Biochemist: This site on a bacterial peroxiredoxin poses a mixed problem. Much of it is greasy, with exposed aromatic and aliphatic side chains, yet charged groups and open backbone lie among them. A binder has to cover the first without stranding the second. Here are the two chains, beginning with the enzyme.
Target, peroxiredoxin: MPTVGQPAPDFKLASTEGRDISLSEFKGKKNVVLAFYPLDFSPVCSVQIPEYDQNADAFEEVDTVVLGISRDSVFAHKAWQENLGMSKVALLADMKGEAASKYGVYLPDKGITGRAIFVVDKEGILRHAHVEEKLQDRRLAQEVIELVKSLG
Starting binder, 66 residues: DEEEEEIEREIKRLKRELERLMKEPDPDKKEIISLYKQFAKIYFDYIDNPELQKLHNKFMEFSRKQ

Here is the predicted structure of the unmutated complex.
């Protein structure tokens, strides 16, 4: 797992925006919330990720972008967004689990990504790391918004 | 026992339906998503079942091609 206070591991992943997104593209521009989650369409994920999507304007007010990351393909991501009416949070397809492995949240015995929140500041430095012990638990969007506000 | 037998039947049904869709040259995207949603609904309750993990891998392979 990466160390708070050190550069956050970079990645480049296909996304629902129709382009690859790299973490490093936000350096000098935005704080980034990385919301790793296990599986599109699953019950807890279907509550967590839409909540973050509904709070996208509040994240923007603190100069922050939210990226949802799971092993699901862009095809599944887009269908999930349409199914739940999501439109603002980009979903990234970490199909090989490479980003999850760099962040220490890949569960190889289960073939999925754990649930975790990482906050990366505008200098690309990891400022917060929280991994859920129980996959049923989740961090509320408002809690993460307050955390990001405290950075600045 | 009865719950375990029921989940094994459900996994087998999902496998058969996915394999049918994988053989179609232009599978109905709504059917693919409906099947994936059914899979996702049971995944975490039975996450240690190796047949469910194999089914997950098939979904990943198929989804990469869409």
């Amino acid at each position: 797992m990466p160390t708070v206070g050190q550069p956050a591991p970079d990645f480049k992943l296909a996304s629902t925006e129709g382009r690859d997104i790299s973490l490093s593209e936000f350096k000098g521009k935005k704080n980034v919330v990385l919301a790793f989650y296990p599986l599109d369409f699953s019950p807890v994920c279907s509550v967590q990720i839409p909540e973050y999507d509904q709070n996208a304007d509040a994240f923007e007010e603190v100069d922050t972008v939210v990226l949802g990351i799971s092993r699901d393909s862009v095809f599944a991501h887009k269908a999930w967004q349409e199914n739940l009416g999501m439109s603002k949070v980009a979903l990234l397809a970490d199909m090989k689990g490479e980003a999850a492995s760099k962040y220490g949240v890949y569960l190889p015995d289960k073939g999925i990504t754990g649930r975790a929140i990482f906050v990366v500041d505008k200098e690309g430095i990891l400022r917060h790391a929280h991994v859920e012990e129980k996959l049923q638990d989740r961090r509320l969007a408002q809690e993460v918004i307050e955390l990001v506000k405290s950075l600045g | 026992d009865e719950e375990e037998e029921e989940i094994e039947r459900e996994i087998k049904r999902l496998k058969r339906e996915l394999e049918r869709l994988m053989k179609e040259p232009d599978p109905d995207k709504k059917e693919i998503i409906s099947l994936y949603k059914q899979f996702a609904k049971i995944y975490f309750d039975y996450i240690d079942n190796p047949e469910l993990q194999k089914l997950h891998n098939k979904f990943m392979e198929f989804s990469r091609k869409q």

Structural biologist: On the target, F41, F75, L39, I112 and M95 supply most of the grease, while D72, K110 and R71 bring charge. The binder's helix 2 lies over F41 and F75, its loop reaches K110, and helix 3 runs from D109 towards M95. All of this is computed: structures and outcomes come from a prediction model's view of the interface, and no experiment has confirmed them.

Biochemist: Start with helix 3 and the tail. M60 touches the target's R71 and M95, and Q66 lies against F75. Do M60W and Q66F together make the binder stick better?

Structural biologist: No, the pair is predicted to bind worse, so the starting design remains the incumbent. W60 keeps R71 and M95 and adds a side-chain hydrogen bond to the M95 backbone, and F66 still covers F75. Elsewhere, Q53 loses its hydrogen bond to the D109 backbone and R64 loses M95. The extra bulk may disturb these neighbours, though the pair can't say which substitution matters.

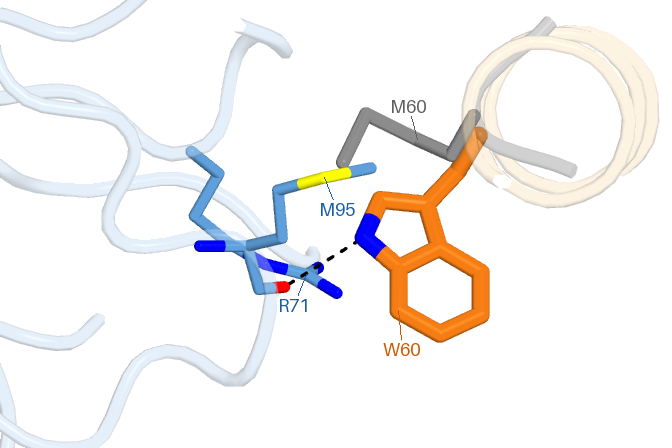
Close-up of M60W beside target residues R71 and M95, with the old side chain gray, the new one orange and the target blue. The close-ups each come from a single predicted structure, whose polar contacts are dashed; the text follows the consensus of the predictions, so the two can differ.

Biochemist: Next, I47L in the loop, which meets the target's K110 and I112, with R64A on helix 3, next to M95. Favourable or unfavourable for binding?

Structural biologist: Favourable, by the model's estimate, and both substitutions carry forward. L47 keeps K110 and I112, and A64 keeps M95. The binder's F44 gains P43 and V44 while giving up I112. One plausible reason is that alanine puts a small, uncharged side chain against nonpolar M95 where arginine had a charge. The two changes came together, so neither earns the credit alone.

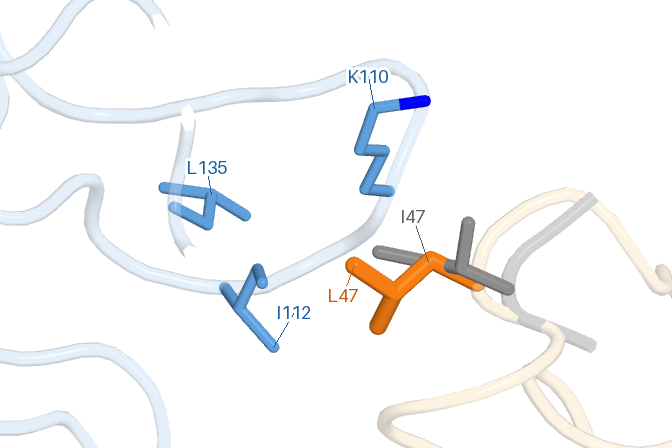
Close-up of I47L with target residues K110, I112 and L135.

Biochemist: Staying at that end of the binder, does a variant with A64V and Q66N hold the target more firmly than the incumbent does?

Structural biologist: No, far less firmly, according to the prediction, and it is dropped. V64 makes only marginal contact with M95, and N66 has no lasting contact, where Q66 had covered F75. I32 on helix 2 also comes away from F75. Asparagine is shorter than glutamine, which may explain the lost reach at 66, but the size of the fall can't be divided between the two.

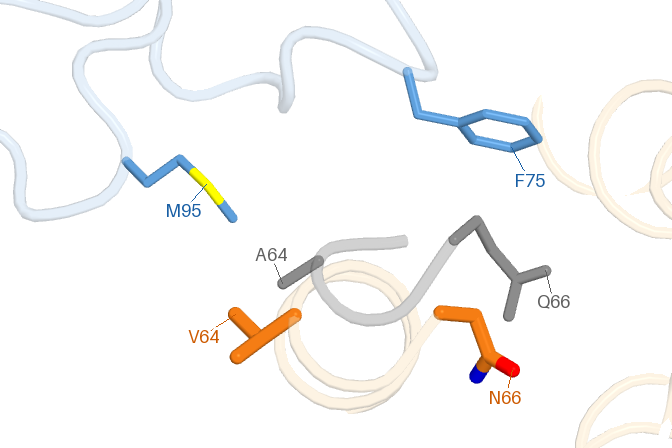
Close-up of A64V and Q66N with target residues F75 and M95.

Biochemist: Now K37S on helix 2, against the target's F41, and Q53Y at the start of helix 3, where Q53 hydrogen-bonds to the D109 backbone. Does binding improve?

Structural biologist: Yes, it is expected to improve, and this variant becomes the incumbent. S37 still touches F41. Y53 exchanges the D109 hydrogen bond for one from its side chain to the P108 backbone, and it also lies against D109, K110 and G111. Tyrosine's larger surface probably helps on this loop, although K37S may contribute too.

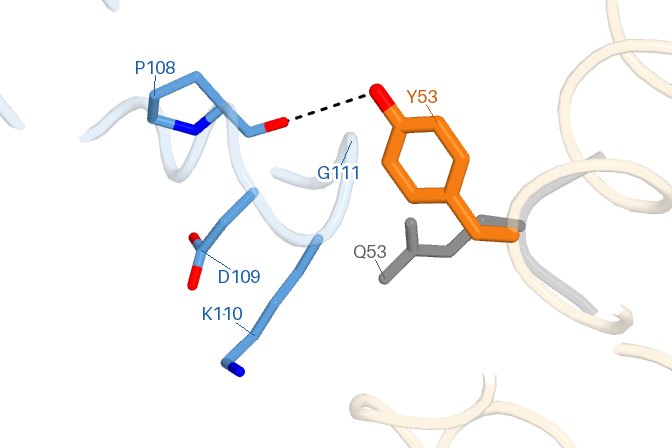
Close-up of Q53Y with target residues P108, D109, K110 and G111.

Biochemist: Consider two conservative swaps: I33V in the middle of helix 2, over F41, F75 and A79, and D48E in the loop, where D48 pairs with K110. Favourable or not?

Structural biologist: Neither; the computed effect is about neutral, and the incumbent stays. V33 touches the same three residues, and E48 keeps the salt bridge to K110. Both replacements preserve the character of the original, greasy at 33 and negative at 48, which fits the flat result.

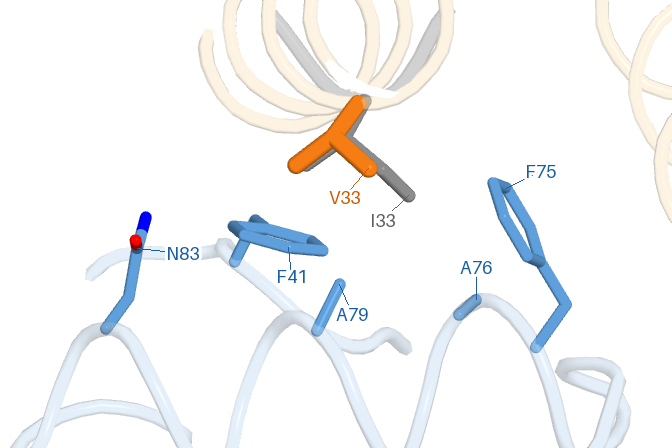
Close-up of I33V with target residues F41, F75, A76, A79 and N83.

Biochemist: Helix 2 has two tyrosines at the interface. Y36 touches F41, D72 and A76 and hydrogen-bonds to D72; Y43 touches L39 and hydrogen-bonds to the K110 backbone. With Y36Q and Y43I, is the target bound more firmly?

Structural biologist: No, much less firmly in the model, so both tyrosines stay. Q36 keeps F41 and the D72 hydrogen bond, and even adds one to the D40 backbone. I43 loses its bond to K110 and hardly reaches L39. Isoleucine has no polar group in its side chain to replace that bond, a likely part of the loss, but Y36Q is not cleared.

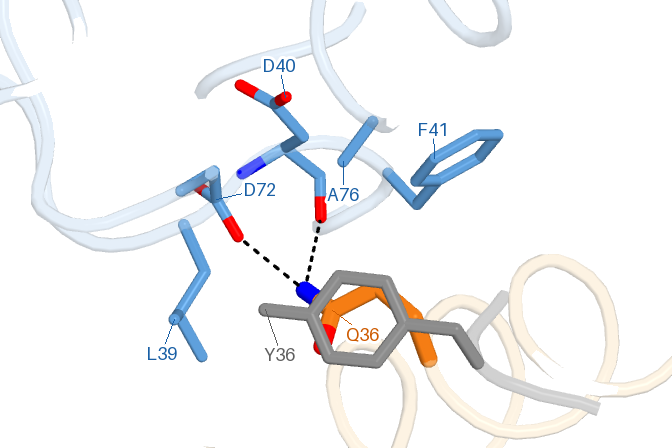
Close-up of Y36Q with target residues L39, D40, F41, D72 and A76.

Biochemist: What about I33P, together with F44W? F44 is the helix 2 residue set among P38, S42, P43, V44 and L135. Does this pair make the binder stick better?

Structural biologist: No, it is predicted to be far worse, and the incumbent is unchanged. Neither new side chain is placed reliably, so there are no trustworthy contacts to compare. Proline generally disrupts a helix, and position 33 lies within one, which may be much of the trouble. How tryptophan alone would fare at 44 remains open.

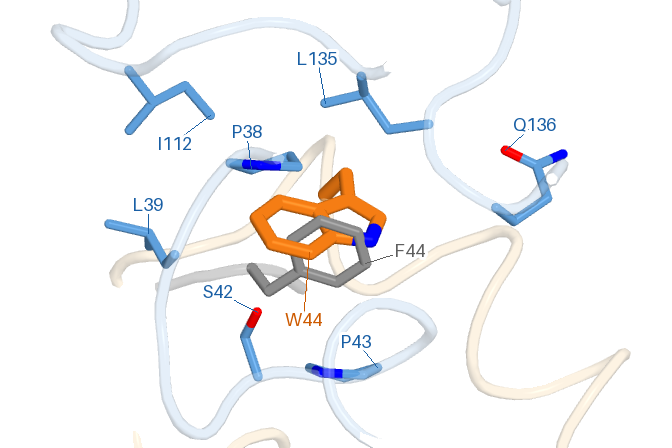
Close-up of F44W with target residues P38, L39, S42, P43, I112, L135 and Q136.

Biochemist: Back on helix 3, Y53F removes only a hydroxyl, and A64L enlarges the residue beside M95. Favourable or unfavourable?

Structural biologist: Unfavourable, and by a wide margin in the prediction; neither is kept. F53 still lies on D109 and K110, but it loses G111 and the hydrogen bond to the P108 backbone. L64 keeps M95. The missing hydroxyl explains the lost bond, and probably some of the drop, but A64L could be responsible for the rest.

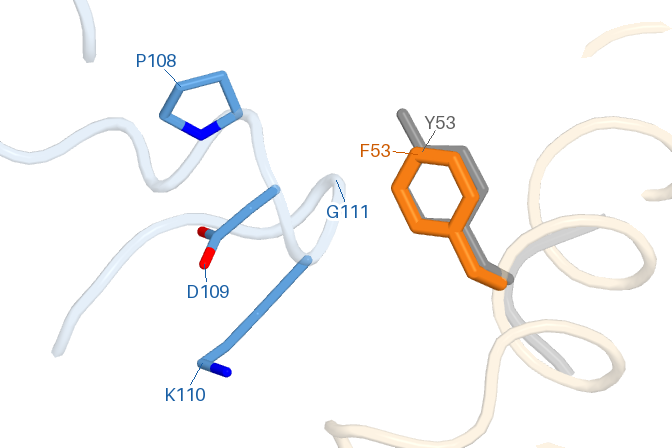
Close-up of Y53F with target residues P108, D109, K110 and G111.

Biochemist: Then K29E, near the start of helix 2 against F75, and F44Y, which adds a hydroxyl among P38, S42, P43, V44 and L135. Does this leave the target bound more firmly?

Structural biologist: No, less firmly, the model suggests, and the incumbent holds. E29 still touches F75. Y44 keeps all of F44's contacts and gains hydrogen bonds to R115 and the L135 backbone. On contacts alone this looks like a gain, so they don't account for the result.

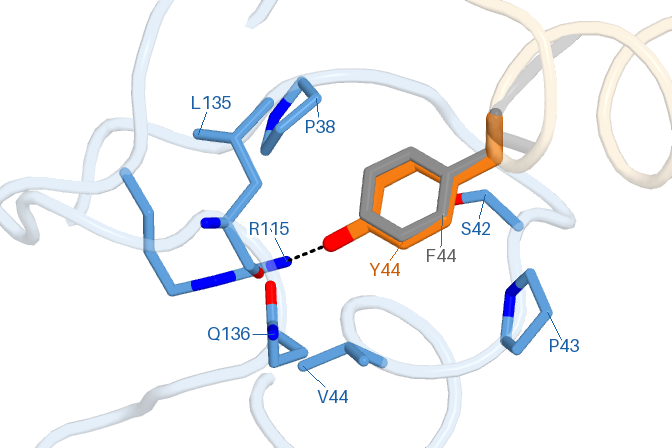
Close-up of F44Y with target residues P38, S42, P43, V44, R115, L135 and Q136.

Biochemist: Take F44Y again, this time with S63Q on helix 3, where S63 hydrogen-bonds to the target's S73. Does this version stick better?

Structural biologist: No, binding is again predicted to be worse, and F44 stays. Y44 makes the same two new hydrogen bonds but loses L135 as a packing partner, and Q63 keeps the bond to S73. A40 loses F41, H56 loses L39 and Q66 loses F75. With two different companions F44Y has now come out worse, so the polar hydroxyl may cost more in this mostly greasy pocket than its bonds return.

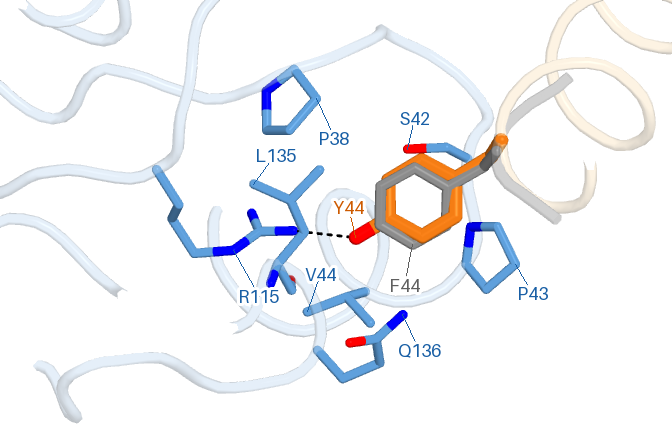
Close-up of F44Y, made alongside S63Q, with target residues P38, S42, P43, V44, R115, L135 and Q136.

Biochemist: D48S takes the negative charge out of the loop, and A64L returns beside M95. Is the pair favourable?

Structural biologist: Unfavourable, with a large predicted loss, so D48 and A64 remain. S48 has no lasting contact with the target, whereas D48 forms a salt bridge with K110. L64 still touches M95. Serine carries no charge to pair with the lysine, a reasonable partial explanation, and one consistent with D48E, which kept both the charge and the predicted binding.

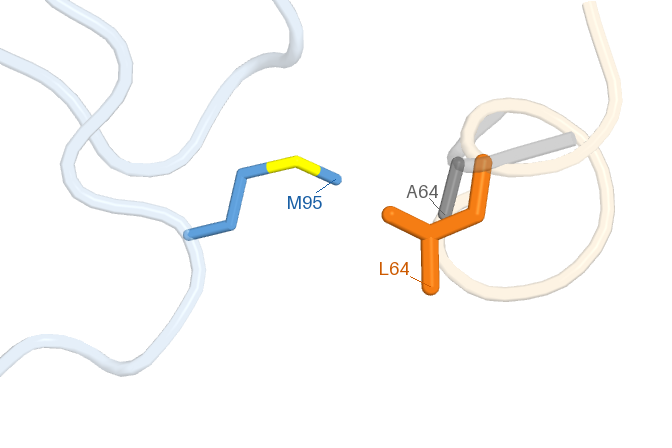
Close-up of A64L with target residue M95.

Biochemist: Now two small residues grow: A40L on helix 2, against F41, and A64V on helix 3, against M95. Is the target held more firmly?

Structural biologist: No, the prediction is for much weaker binding, and both alanines stay. L40 keeps F41 and adds L39, and V64 keeps M95. The cost shows up nearby: Y36 loses its packing on F41 and D72, and F44 loses V44. The larger leucine may crowd these neighbours, though A64V is an equal suspect.

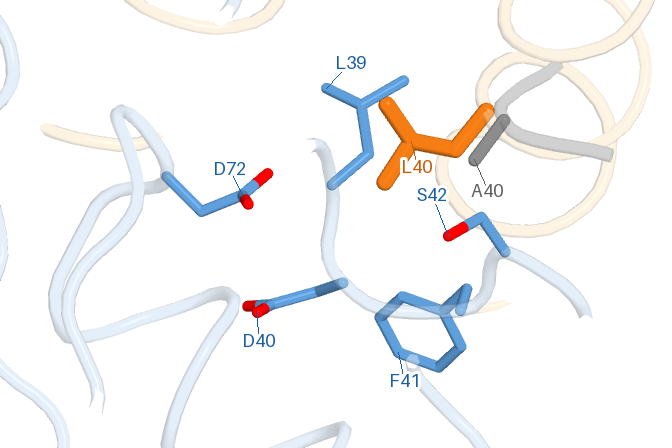
Close-up of A40L with target residues L39, D40, F41, S42 and D72.

Biochemist: Would I33W, over F41, F75 and A79, do better, paired with K41Y at a helix 2 position that only grazes F41?

Structural biologist: No, binding is expected to be far worse, and the incumbent stands. W33 keeps its three partners and adds A76, while Y41 settles on P43. In exchange, I32 loses F75, Y36 loses A76 and Y43 loses L39. Two bulky aromatics may be displacing neighbours that already fit, but the pair doesn't show which one is to blame.

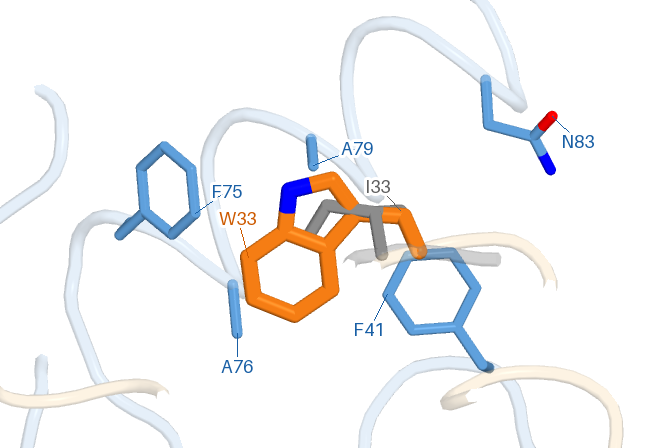
Close-up of I33W with target residues F41, F75, A76, A79 and N83.

Biochemist: Y43F keeps the ring and removes the hydroxyl, and Q66N shortens the tail residue at F75. Favourable or unfavourable?

Structural biologist: Unfavourable, strongly so by the computed ranking, and neither goes forward. F43 keeps L39 and gains I112 but can't make the hydrogen bond to the K110 backbone. N66 again finds no lasting contact. Y43I lost the same bond, so the hydroxyl probably matters, though both variants had a second change.

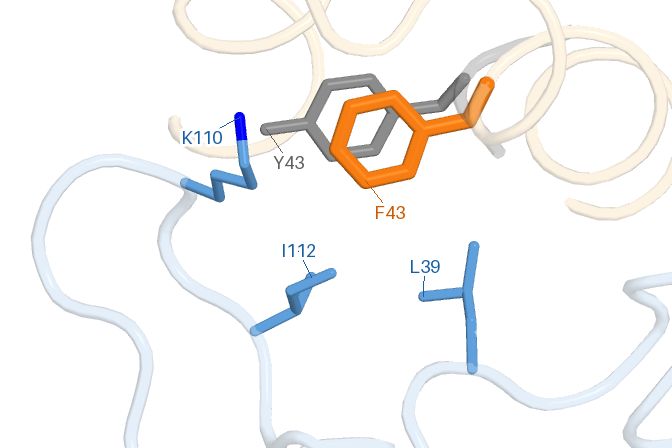
Close-up of Y43F with target residues L39, K110 and I112.

Biochemist: In the loop, L47H, over K110 and I112; at the tail, Q66L, against F75. Does this hold the target more firmly?

Structural biologist: No, far less firmly in the model, so L47 and Q66 stay. H47 and L66 both keep their contacts, and H56 gains a hydrogen bond to the G111 backbone while losing L39. Histidine is more polar than leucine and may suit I112 less well, but the contacts don't explain so large a drop.

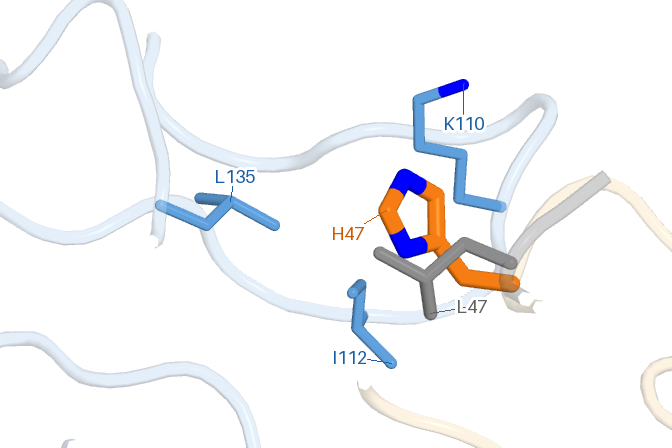
Close-up of L47H with target residues K110, I112 and L135.

Biochemist: Two more on helix 3: F62L, at a position with no lasting target contact, and S63A, which removes the hydroxyl bonded to S73. Do they improve binding?

Structural biologist: Yes, an improvement is predicted, and both substitutions join the incumbent. A63 only grazes S73 and F75, so the hydrogen bond is gone, yet the design ranks better. That bond is evidently dispensable in the model. L62 still doesn't touch the target, and the contacts don't reveal where the gain comes from.

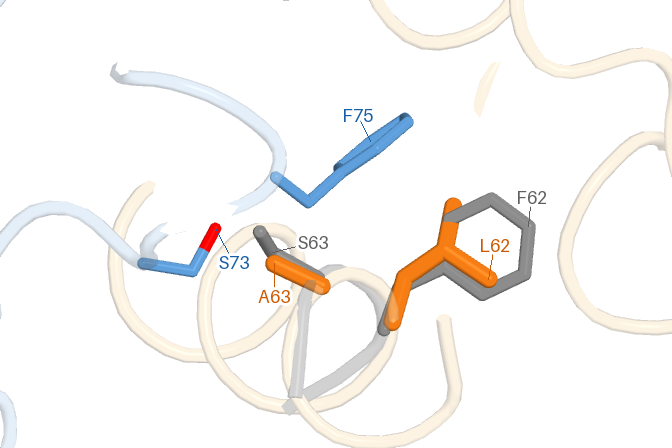
Close-up of S63A and F62L with target residues S73 and F75.

Biochemist: And K41E on helix 2, near F41 and P43, with M60P on helix 3, at R71 and M95?

Structural biologist: Unfavourable, and heavily so in the prediction; the incumbent is kept. Neither new side chain has a dependable position. As at 33, proline within a helix is a likely culprit, but K41E also reverses a charge and can't be excluded.

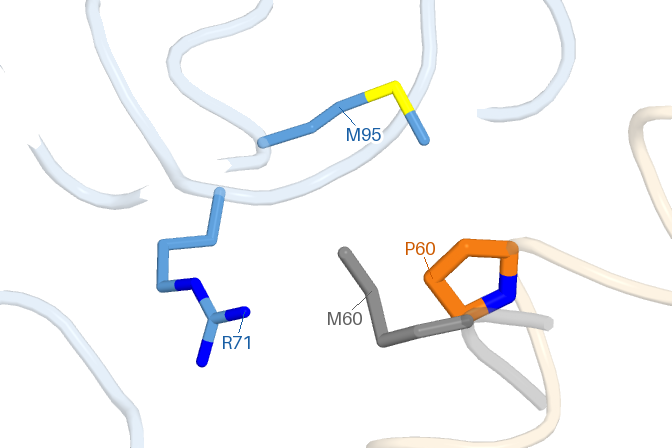
Close-up of M60P with target residues R71 and M95.

Biochemist: Which design stands at the end, then?

Structural biologist: The one carrying K37S, I47L, Q53Y, F62L, S63A and R64A, predicted to bind far better than the start.
Final binder: DEEEEEIEREIKRLKRELERLMKEPDPDKKEIISLYSQFAKIYFDYLDNPELYKLHNKFMELAAKQ

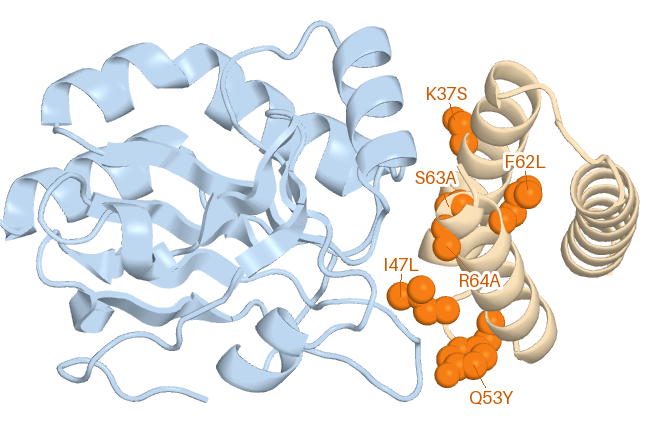
The whole final complex, target pale blue and binder pale orange, with the side chains that differ from the start shown as orange spheres.

Biochemist: What does this target want from a binder?

Structural biologist: The predictions favour a greasy helix 2 with a few well-placed polar groups. Position 33 wants a mid-sized aliphatic over F41 and F75: valine matches isoleucine, while the variants with tryptophan or proline fall far. Position 44 wants phenylalanine, since tyrosine is worse in both pairings. At 43, tyrosine's hydroxyl appears to matter for the K110 backbone, and at 53 tyrosine looks best for the P108 to G111 loop. Position 48 needs a negative charge for K110, and leucine serves at 47.

Small residues seem safest at 40 and 64. Every variant that enlarges A64 does badly, though always with a partner change. At 60, methionine outlasts tryptophan and proline, and at 66 no replacement for glutamine helps, again only in pairs.

So avoid proline inside the helices, extra bulk where the fit is already close, and the loss of a polar group that meets K110 or the P108 backbone. Don't count hydrogen bonds as automatic gains, either: F44Y adds two and is predicted to be worse, while S63A gives one up in a variant predicted to be better.